# Substitutions in a minibinder against a DUF2513 protein

The starting design is a 73-residue minibinder that meets its target through its first and third helices and the loops between them. The target is a DUF2513 domain-containing protein from Gammaproteobacteria, possibly just one domain of it.

Target sequence: MFSIHIEEFFLDCTKILKQLYMSFPMKSNVFVEDISGPDQADEYGLHSDRFQSCFGAMLWLEQERFIKFESTLKQEAIDQATLTSKGLKLMSSICHDQQINVLTEQIHPIIEGLKGLPNIDTLNHIMKHGTSSQLAIAMQHLIHKYSDN

Starting design: GDEAERRRLEEILQRLYLSIYDFLNEPDGDDYVLEADLRRPNAPERSRERRARQKARYRRNLENFAEVQRKLA

In silico complex, binder last:
Amino acid sequence: MFSIHIEEFFLDCTKILKQLYMSFPMKSNVFVEDISGPDQADEYGLHSDRFQSCFGAMLWLEQERFIKFESTLKQEAIDQATLTSKGLKLMSSICHDQQINVLTEQIHPIIEGLKGLPNIDTLNHIMKHGTSSQLAIAMQHLIHKYSDN
Amino acid sequence: GDEAERRRLEEILQRLYLSIYDFLNEPDGDDYVLEADLRRPNAPERSRERRARQKARYRRNLENFAEVQRKLA
């Protein structure tokens, strides 16, 4: 079981990768407010921990070479972003992971045909019908599989 | 205690500094640079609202930076 902030990290990663997958190969700005929601800034005018964690996920995905972008926009967005070949491979590859396939079957019987579909379709199903813990498990497995080997 | 509060305020001051620095040194972002962004509903209005919020936050950061700095003096 992941802690809440780690589950949120994997949810944010999934949403960021999905947005850039949908716009691929066009460059796009990714705003934190479109991923984790509007900021509830603190009394000092600093971004909330939730907002900062989401922005951090964007930076982490770039550092791990799943995405690329030209610059950051005032701690609120990444500018001119797109998937790298590694990020595209993670999202577009056929899902062969047995643990993920078992997970999707447990969520909803209608997904028995999800075996042999791209990872993006599996992730969309989990986001729609599963729990944040189930999504975090799936995204962790995919990130691990497609990390630098 | 007083040492824990001092450390907390020092962290806030550093975060305020970085926020102010990023505001001054990073681009505002052009909502119409990328065609995908132009297809969003209300893109011009969203851009203006975002910029207004950023400017308001910057002003608050400046005032709070000075206030926290005074508390640490």
């Amino acid at each position: 079981m992941f802690s809440i902030h780690i589950e949120e990290f994997f949810l944010d990663c999934t949403k960021i990768l999905k947005q850039l997958y949908m716009s691929f190969p066009m460059k796009s700005n990714v705003f934190v407010e479109d991923i984790s929601g509007p900021d509830q800034a603190d009394e000092y005018g600093l971004h909330s921990d939730r907002f900062q964690s989401c922005f951090g996920a964007m930076l982490w995905l770039e550092q791990e070479r799943f995405i690329k972008f030209e610059s950051t926009l005032k701690q609120e967005a990444i500018d001119q972003a797109t998937l790298t070949s590694k990020g595209l491979k993670l999202m577009s590859s056929i899902c062969h992971d047995q643990q993920i396939n078992v997970l999707t079957e447990q969520i909803h019987p209608i997904i028995e045909g999800l075996k042999g579909l791209p990872n993006i379709d599996t992730l969309n199903h989990i986001m729609k019908h599963g729990t944040s813990s189930q999504l975090a498990i799936a995204m962790q497995h995919l990130i691990h599989k497609y990390s630098d080997n | 205690g007083d040492e824990a509060e001092r450390r907390r305020l020092e962290e806030i001051l550093q975060r305020l500094y970085l926020s102010i620095y990023d505001f001054l040194n990073e681009p505002d972002g052009d909502d119409y640079v990328l065609e995908a962004d132009l297809r969003r509903p209300n893109a011009p209005e969203r851009s203006r609202e975002r910029r207004a919020r950023q400017k308001a936050r910057y002003r608050r950061n400046l005032e709070n930076f000075a206030e926290v700095q005074r508390k640490l003096a």

Binder I12, R15, L16, N61, N64 and V68 gather around the target loop running from Y44 to H47. The binder stretch from D22 to D28 lies along target T72 to Q75, while arginines further along the binder pair with target E33, D34 and E76.

Every structure and binding effect described here is computed, not measured. Each variant is made from the template, meaning the best design so far, and compared with it.

## 1. N61W

In helix 3, binder N61 hydrogen-bonds to the backbone of target Y44 and G45. Tryptophan in its place is strongly disfavored by the calculation, and the starting design remains the template. The variant has no reliable placement on the target. A large indole probably cannot fit where the small amide approaches the target backbone, nor reproduce its hydrogen bonds.

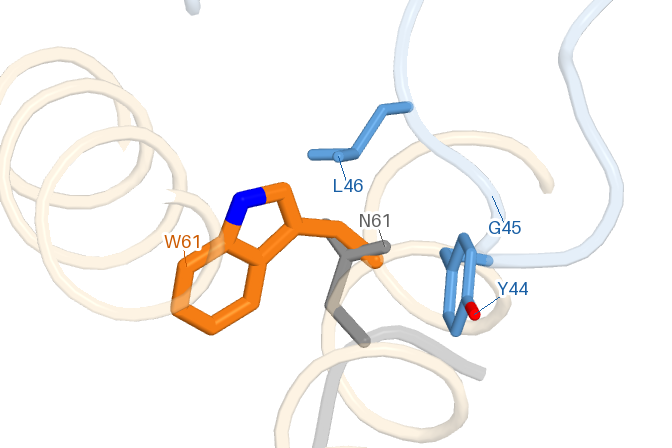
N61W laid onto the earlier design's pose, with the old side chain in gray, the new one in orange, and target Y44, G45 and L46 in blue. Each close-up shows one of several predicted models, with close polar atoms joined by dashes; the text counts only contacts that most of the models share.

## 2. D28W

Binder D28, a loop residue, forms a salt bridge with target K74. The tryptophan variant is predicted to bind far more weakly and is dropped. No dependable pose emerges, so its contacts are unknown. The substitution removes a charge, but the trouble may well be the bulk it adds to a loop lying close against the target.

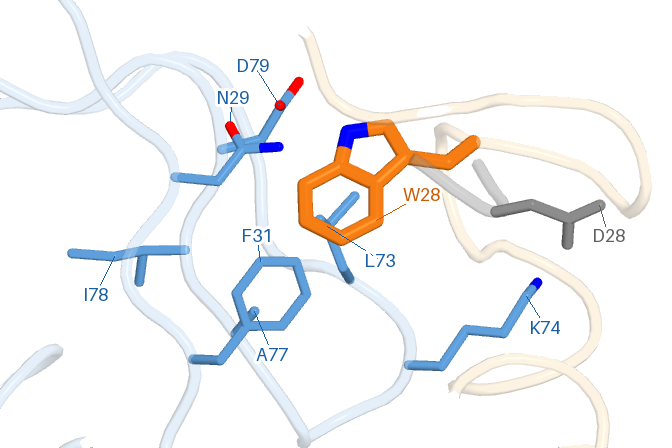
D28W laid onto the earlier design's pose, near target F31, L73, K74 and D79.

## 3. R15E

From helix 1, binder R15 rests against target L46 and hydrogen-bonds to the backbone of target H47. Reversing its charge puts the variant far behind in the prediction, so arginine stays. The calculation cannot place this binder with confidence. Glutamate is shorter and cannot donate a hydrogen bond to a backbone carbonyl, which may explain the loss.

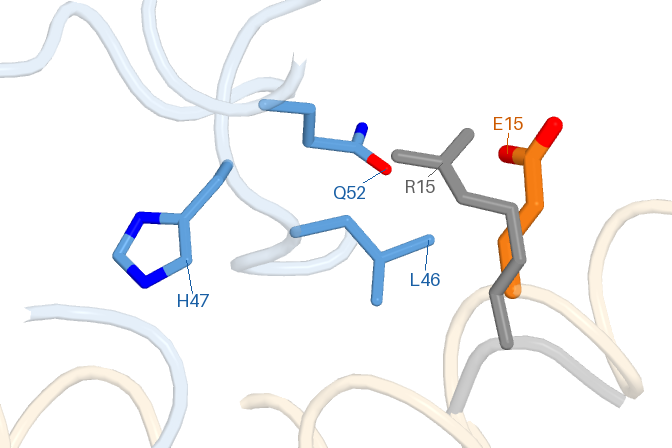
R15E superimposed on the earlier design's pose, with target L46, H47 and Q52.

## 4. D22Y

Binder D22, late in helix 1, touches target Q75 and hydrogen-bonds to it. With tyrosine here the design is predicted to bind more tightly, and it becomes the template.

Binder Y22 lies against target Q75 without the hydrogen bond, while binder E26 now bonds to that glutamine's side chain and backbone. Binder R57 loses its hydrogen bond to target H47. The ring plausibly offers the glutamine a broader surface while leaving its amide free for another partner.

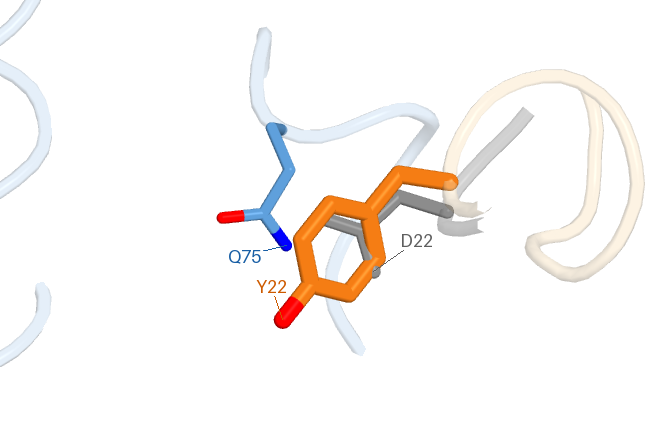
D22Y beside target Q75.

## 5. Q54R

Binder Q54 in helix 3 contacts target E76 and shares a hydrogen bond with it. The calculation favors arginine, and Q54R is carried forward.

The new side chain forms a salt bridge with target E76 and also reaches target K74. Nearby, binder R57 recovers its hydrogen bond to target H47. A long, positively charged residue probably suits the target's carboxylate better than a neutral amide does.

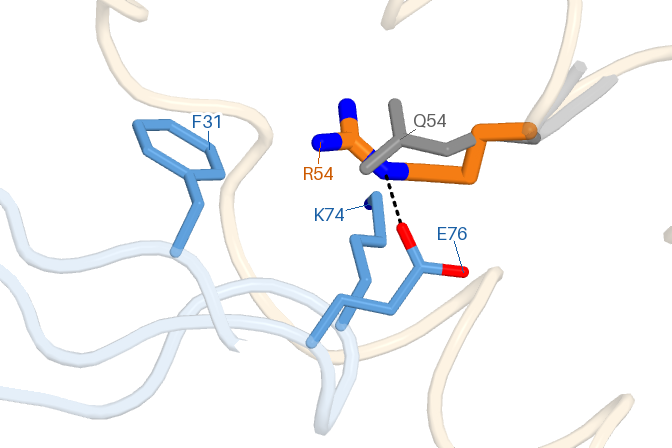
Q54R with target F31, K74 and E76.

## 6. I12L

In helix 1, binder I12 sits against the side chain of target Y44. Leucine comes out about level in the prediction, and the template keeps isoleucine.

Leucine meets the same tyrosine. Elsewhere, binder P27 gains a backbone hydrogen bond with target K74, and binder V68 loses touch with target Y44. The two hydrophobic isomers seem to serve about equally well.

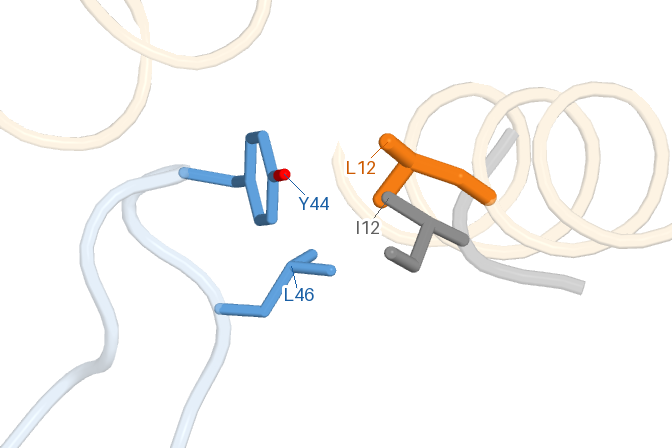
I12L next to target Y44 and L46.

## 7. G29P

Binder G29, in the loop after helix 1, only grazes target N29 and L73. The proline variant comes out ahead in the prediction and takes over as the template.

Its ring nestles against target F31, L73 and K74. Binder Y22 gains a backbone hydrogen bond to target K74 and binder L16 reaches target Y44, although binder E26 lets go of target T72. Proline likely covers a nonpolar patch that glycine leaves open, and it may also stiffen the loop.

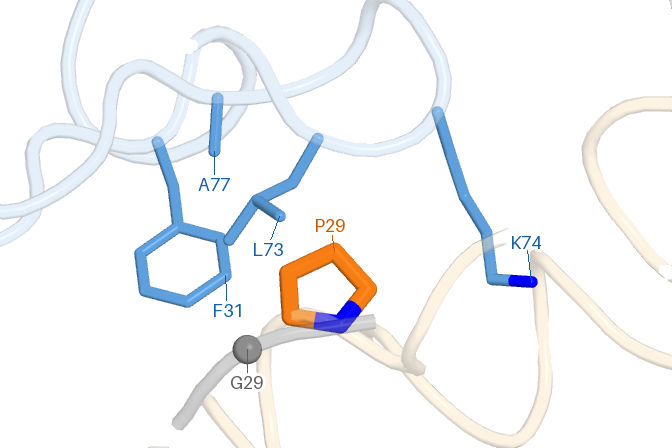
G29P among target F31, L73, K74 and A77.

## 8. I12E

This substitution puts glutamate in place of binder I12, which leans on target Y44. Predicted binding is much weaker, and the template is unchanged. There is no trustworthy pose to inspect. Since leucine is tolerated here, the likely cost is placing a charged group where the target's aromatic ring is better served by a hydrophobic neighbor.

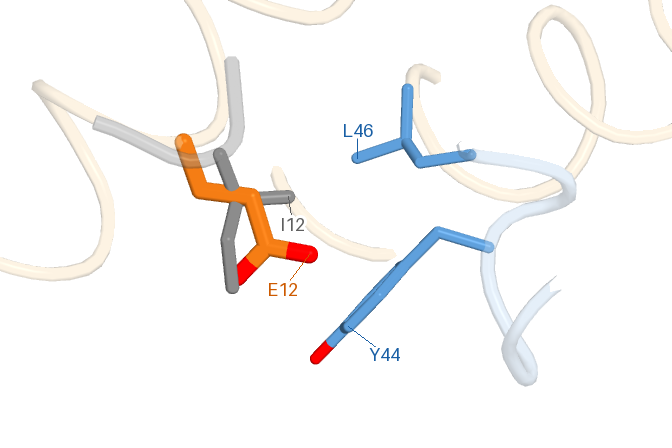
I12E laid onto the earlier design's pose, beside target Y44 and L46.

## 9. R54N

Binder R54 lies along target K74 and E76 and makes a salt bridge with the latter. Asparagine is heavily disfavored by the calculation, so R54 is retained.

Only a hydrogen bond to target E76 remains at this position, and binder R57 loses a salt bridge with target E33. Both neutral amides tried here trail arginine, which suggests that charge and reach matter.

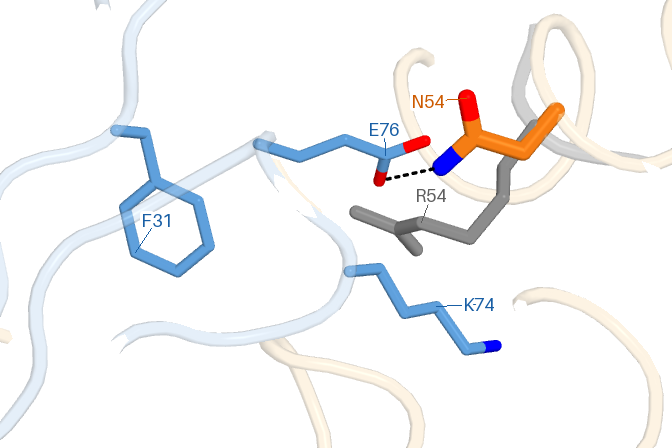
R54N with target F31, K74 and E76.

## 10. R50L

In the current template, binder R50 of helix 3 contacts target F31 and E33 and forms a salt bridge with target D34. The leucine variant falls far behind in the prediction and is set aside.

Leucine finds no consistent partner, and the binder shifts on the target, losing contacts from its Y22 and P29 to target K74. A short, uncharged side chain apparently cannot hold this part of the helix against the acidic surface.

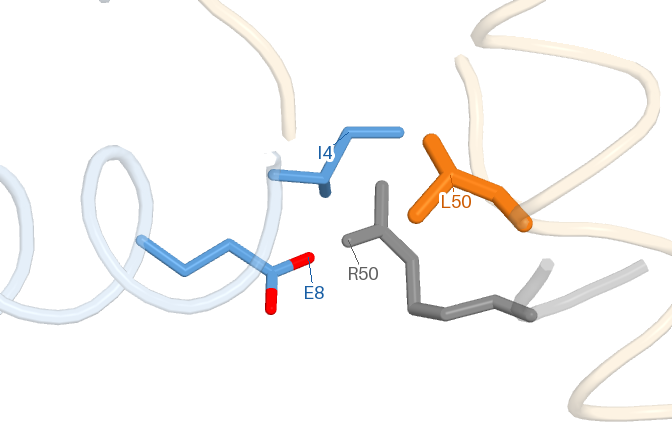
R50L with the old binder laid onto the new pose, showing target I4 and E8.

## 11. R57Y

Binder R57, also in helix 3, pairs with the charges of target E33 and E76 and touches target A41 and H47. Tyrosine is predicted to weaken binding and is not adopted.

The ring lies against target L46 and H47, and the tyrosine hydrogen-bonds to the histidine's backbone. Binder R8 and R15 gain salt bridges with target E43 and D42, respectively, but binder Y22 and P29 lose contacts with target K74. The arginine's salt bridges are gone too, though the cost may instead come from rearranging the interface around a rigid ring.

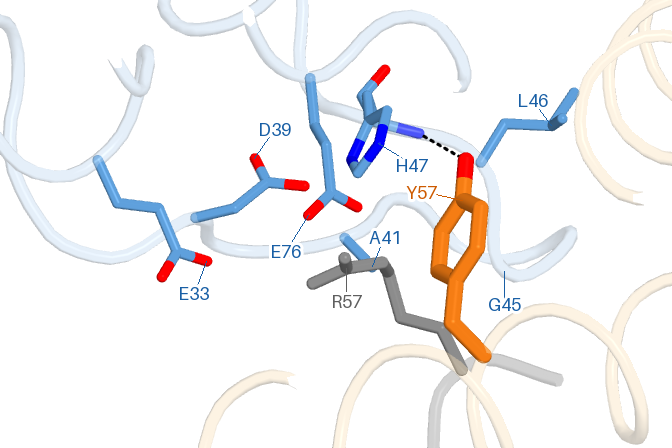
R57Y among target E33, A41, L46, H47 and E76.

## 12. D37N and R60K

Binder D37 in helix 2 sits against target S28 and N29, hydrogen-bonding to the serine and to the asparagine's backbone. Binder R60 in helix 3 touches target G45 and bonds to the backbone of target D42. Together the substitutions are favored by the calculation, and both enter the template.

Binder N37 keeps the old contacts except the hydrogen bond to target S28, and binder K60 keeps only the contact with target G45. Binder Y32 now reaches target L73, and binder N64 bonds to the backbone of target E43. These contacts do not clearly explain the gain, and neither substitution can be credited alone.

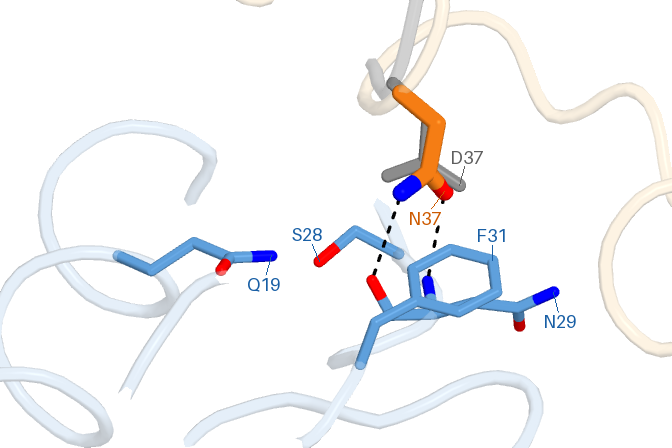
D37N near target Q19, S28, N29 and F31.

## 13. R50M

Binder R50 now rests on target F31 and holds its salt bridge with target D34. With methionine, the design is predicted to bind much more weakly, and arginine stays.

Methionine still touches target F31 but cannot make the salt bridge. Binder D30 also loses contact with that phenylalanine, as does binder L16 with target Y44. A long, flexible side chain seems insufficient without the positive charge.

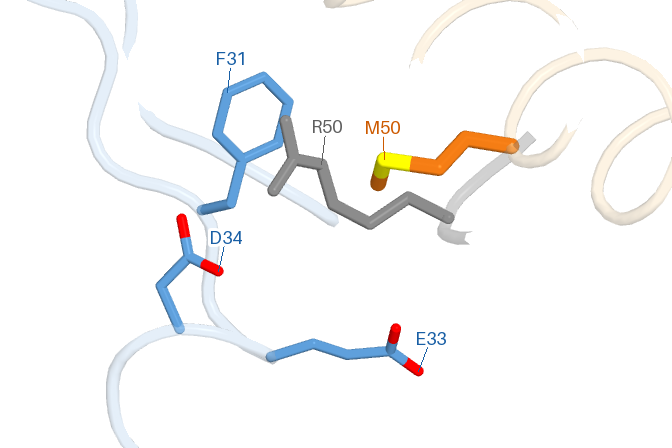
R50M with target F31, E33 and D34.

## 14. D28S

In this template, the binder's loop residue D28 makes only glancing contact with target K74. Serine leaves the prediction essentially unchanged and is not carried forward.

It brushes the lysine just as lightly, while other contacts come and go elsewhere. The negative charge appears dispensable at this stage, consistent with size being the problem for tryptophan, although that substitution is made in a different template.

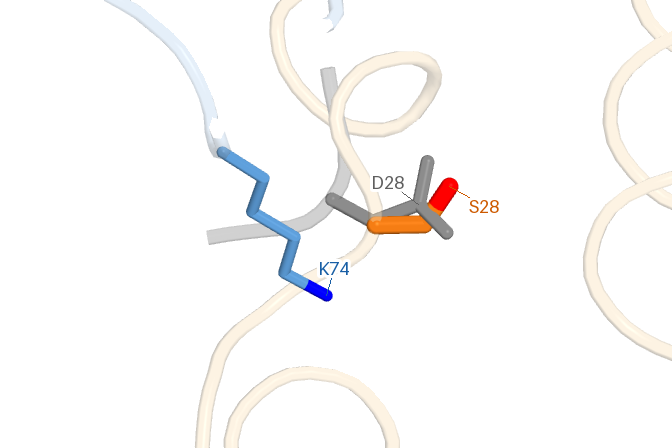
D28S beside target K74.

## 15. R50Y

Here tyrosine replaces binder R50, the partner of target F31 and D34. The calculation strongly disfavors the variant, and the template stands.

The tyrosine contacts target F31 and E76 and hydrogen-bonds to the glutamate, but nothing replaces the salt bridge to target D34. As with leucine and methionine, binder Y22 also loses its backbone hydrogen bond to target K74. All three uncharged replacements fare badly, pointing to the charge pair as the important feature.

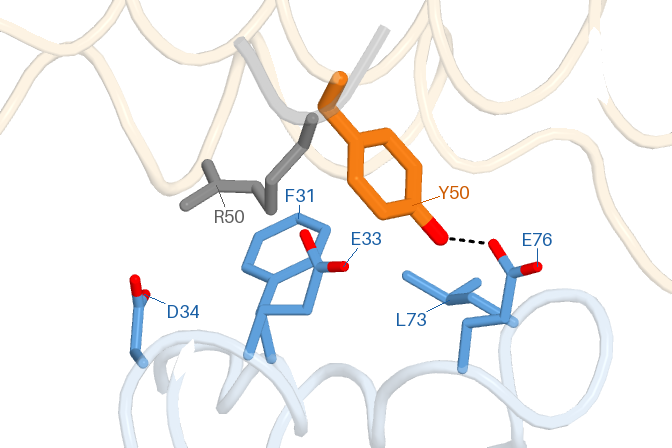
R50Y among target F31, E33, D34 and E76.

## 16. Y32I

Binder Y32, in the loop before helix 2, lies against target L73 and D79. Isoleucine comes out ahead in the prediction and joins the template.

It keeps the contact with target L73 and gives up the one with target D79. A compact aliphatic side chain may suit the neighboring leucine better, but no new contact accounts for the improvement.

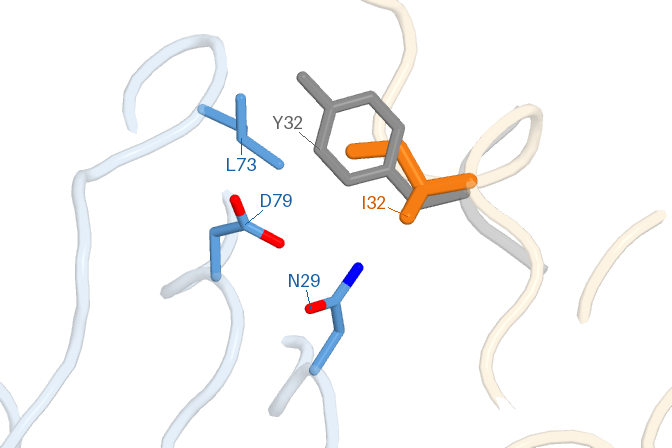
Y32I with target N29, L73 and D79.

## 17. R57A and V68I

Binder R57 forms salt bridges with target E33 and E76 and touches target A41 and H47. Further along helix 3, binder V68 meets target Y44. The double variant is predicted to bind about as tightly as the template, so neither substitution is kept.

Binder A57 touches only target G45, binder I68 stays on target Y44, and binder N61 gains a backbone-to-backbone hydrogen bond with that tyrosine. Either the lost salt bridges contribute little or isoleucine offsets their loss. The paired substitutions cannot distinguish these readings.

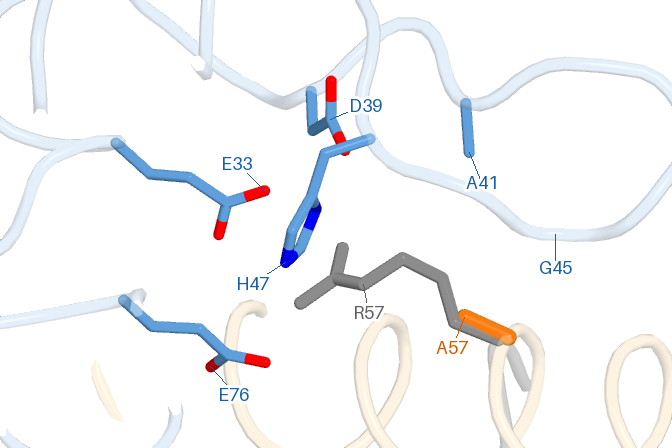
R57A near target E33, A41, G45, H47 and E76.

## The final design and what the target wants

The best design overall is variant 16, which carries D22Y, G29P, Y32I, D37N, Q54R and R60K. It is predicted to bind far more tightly than the starting design, and its interface is modelled with confidence.

Final sequence: GDEAERRRLEEILQRLYLSIYYFLNEPDPDDIVLEANLRRPNAPERSRERRARRKARYRKNLENFAEVQRKLA

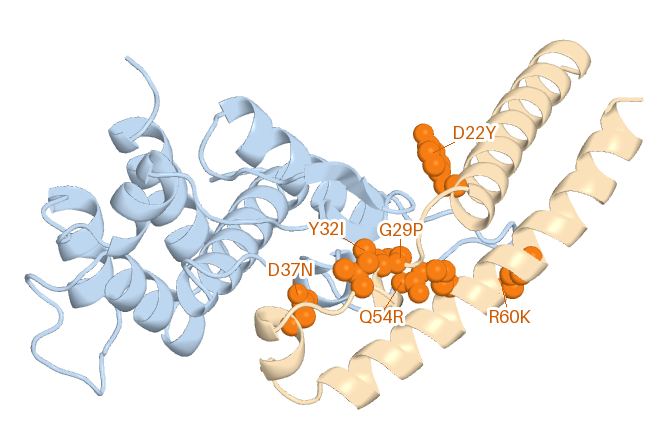
The whole final complex, with the target in pale blue, the binder in pale orange, and the side chains that differ from the start as orange spheres.

The predictions favor long, positive side chains facing the target's acidic residues, above all binder R50 against target D34 and binder R54 against target E76. Not every salt bridge is demonstrably needed, since binder R57 can become alanine with little change when V68I accompanies it.

Around target F31 and L73 to Q75, the calculation prefers side chains that supply nonpolar surface: tyrosine at binder position 22, proline at 29 and isoleucine at 32. At the target's Y44 to H47 loop, it favors isoleucine or leucine at binder position 12, along with keeping R15 and N61, each compared with just one alternative. Binder N37 and K60 are supported only as a pair.

The predictions argue against glutamate at binder positions 12 and 15, bulky aromatic rings at 28, 57 and 61, and uncharged replacements for the arginines at 50 and 54.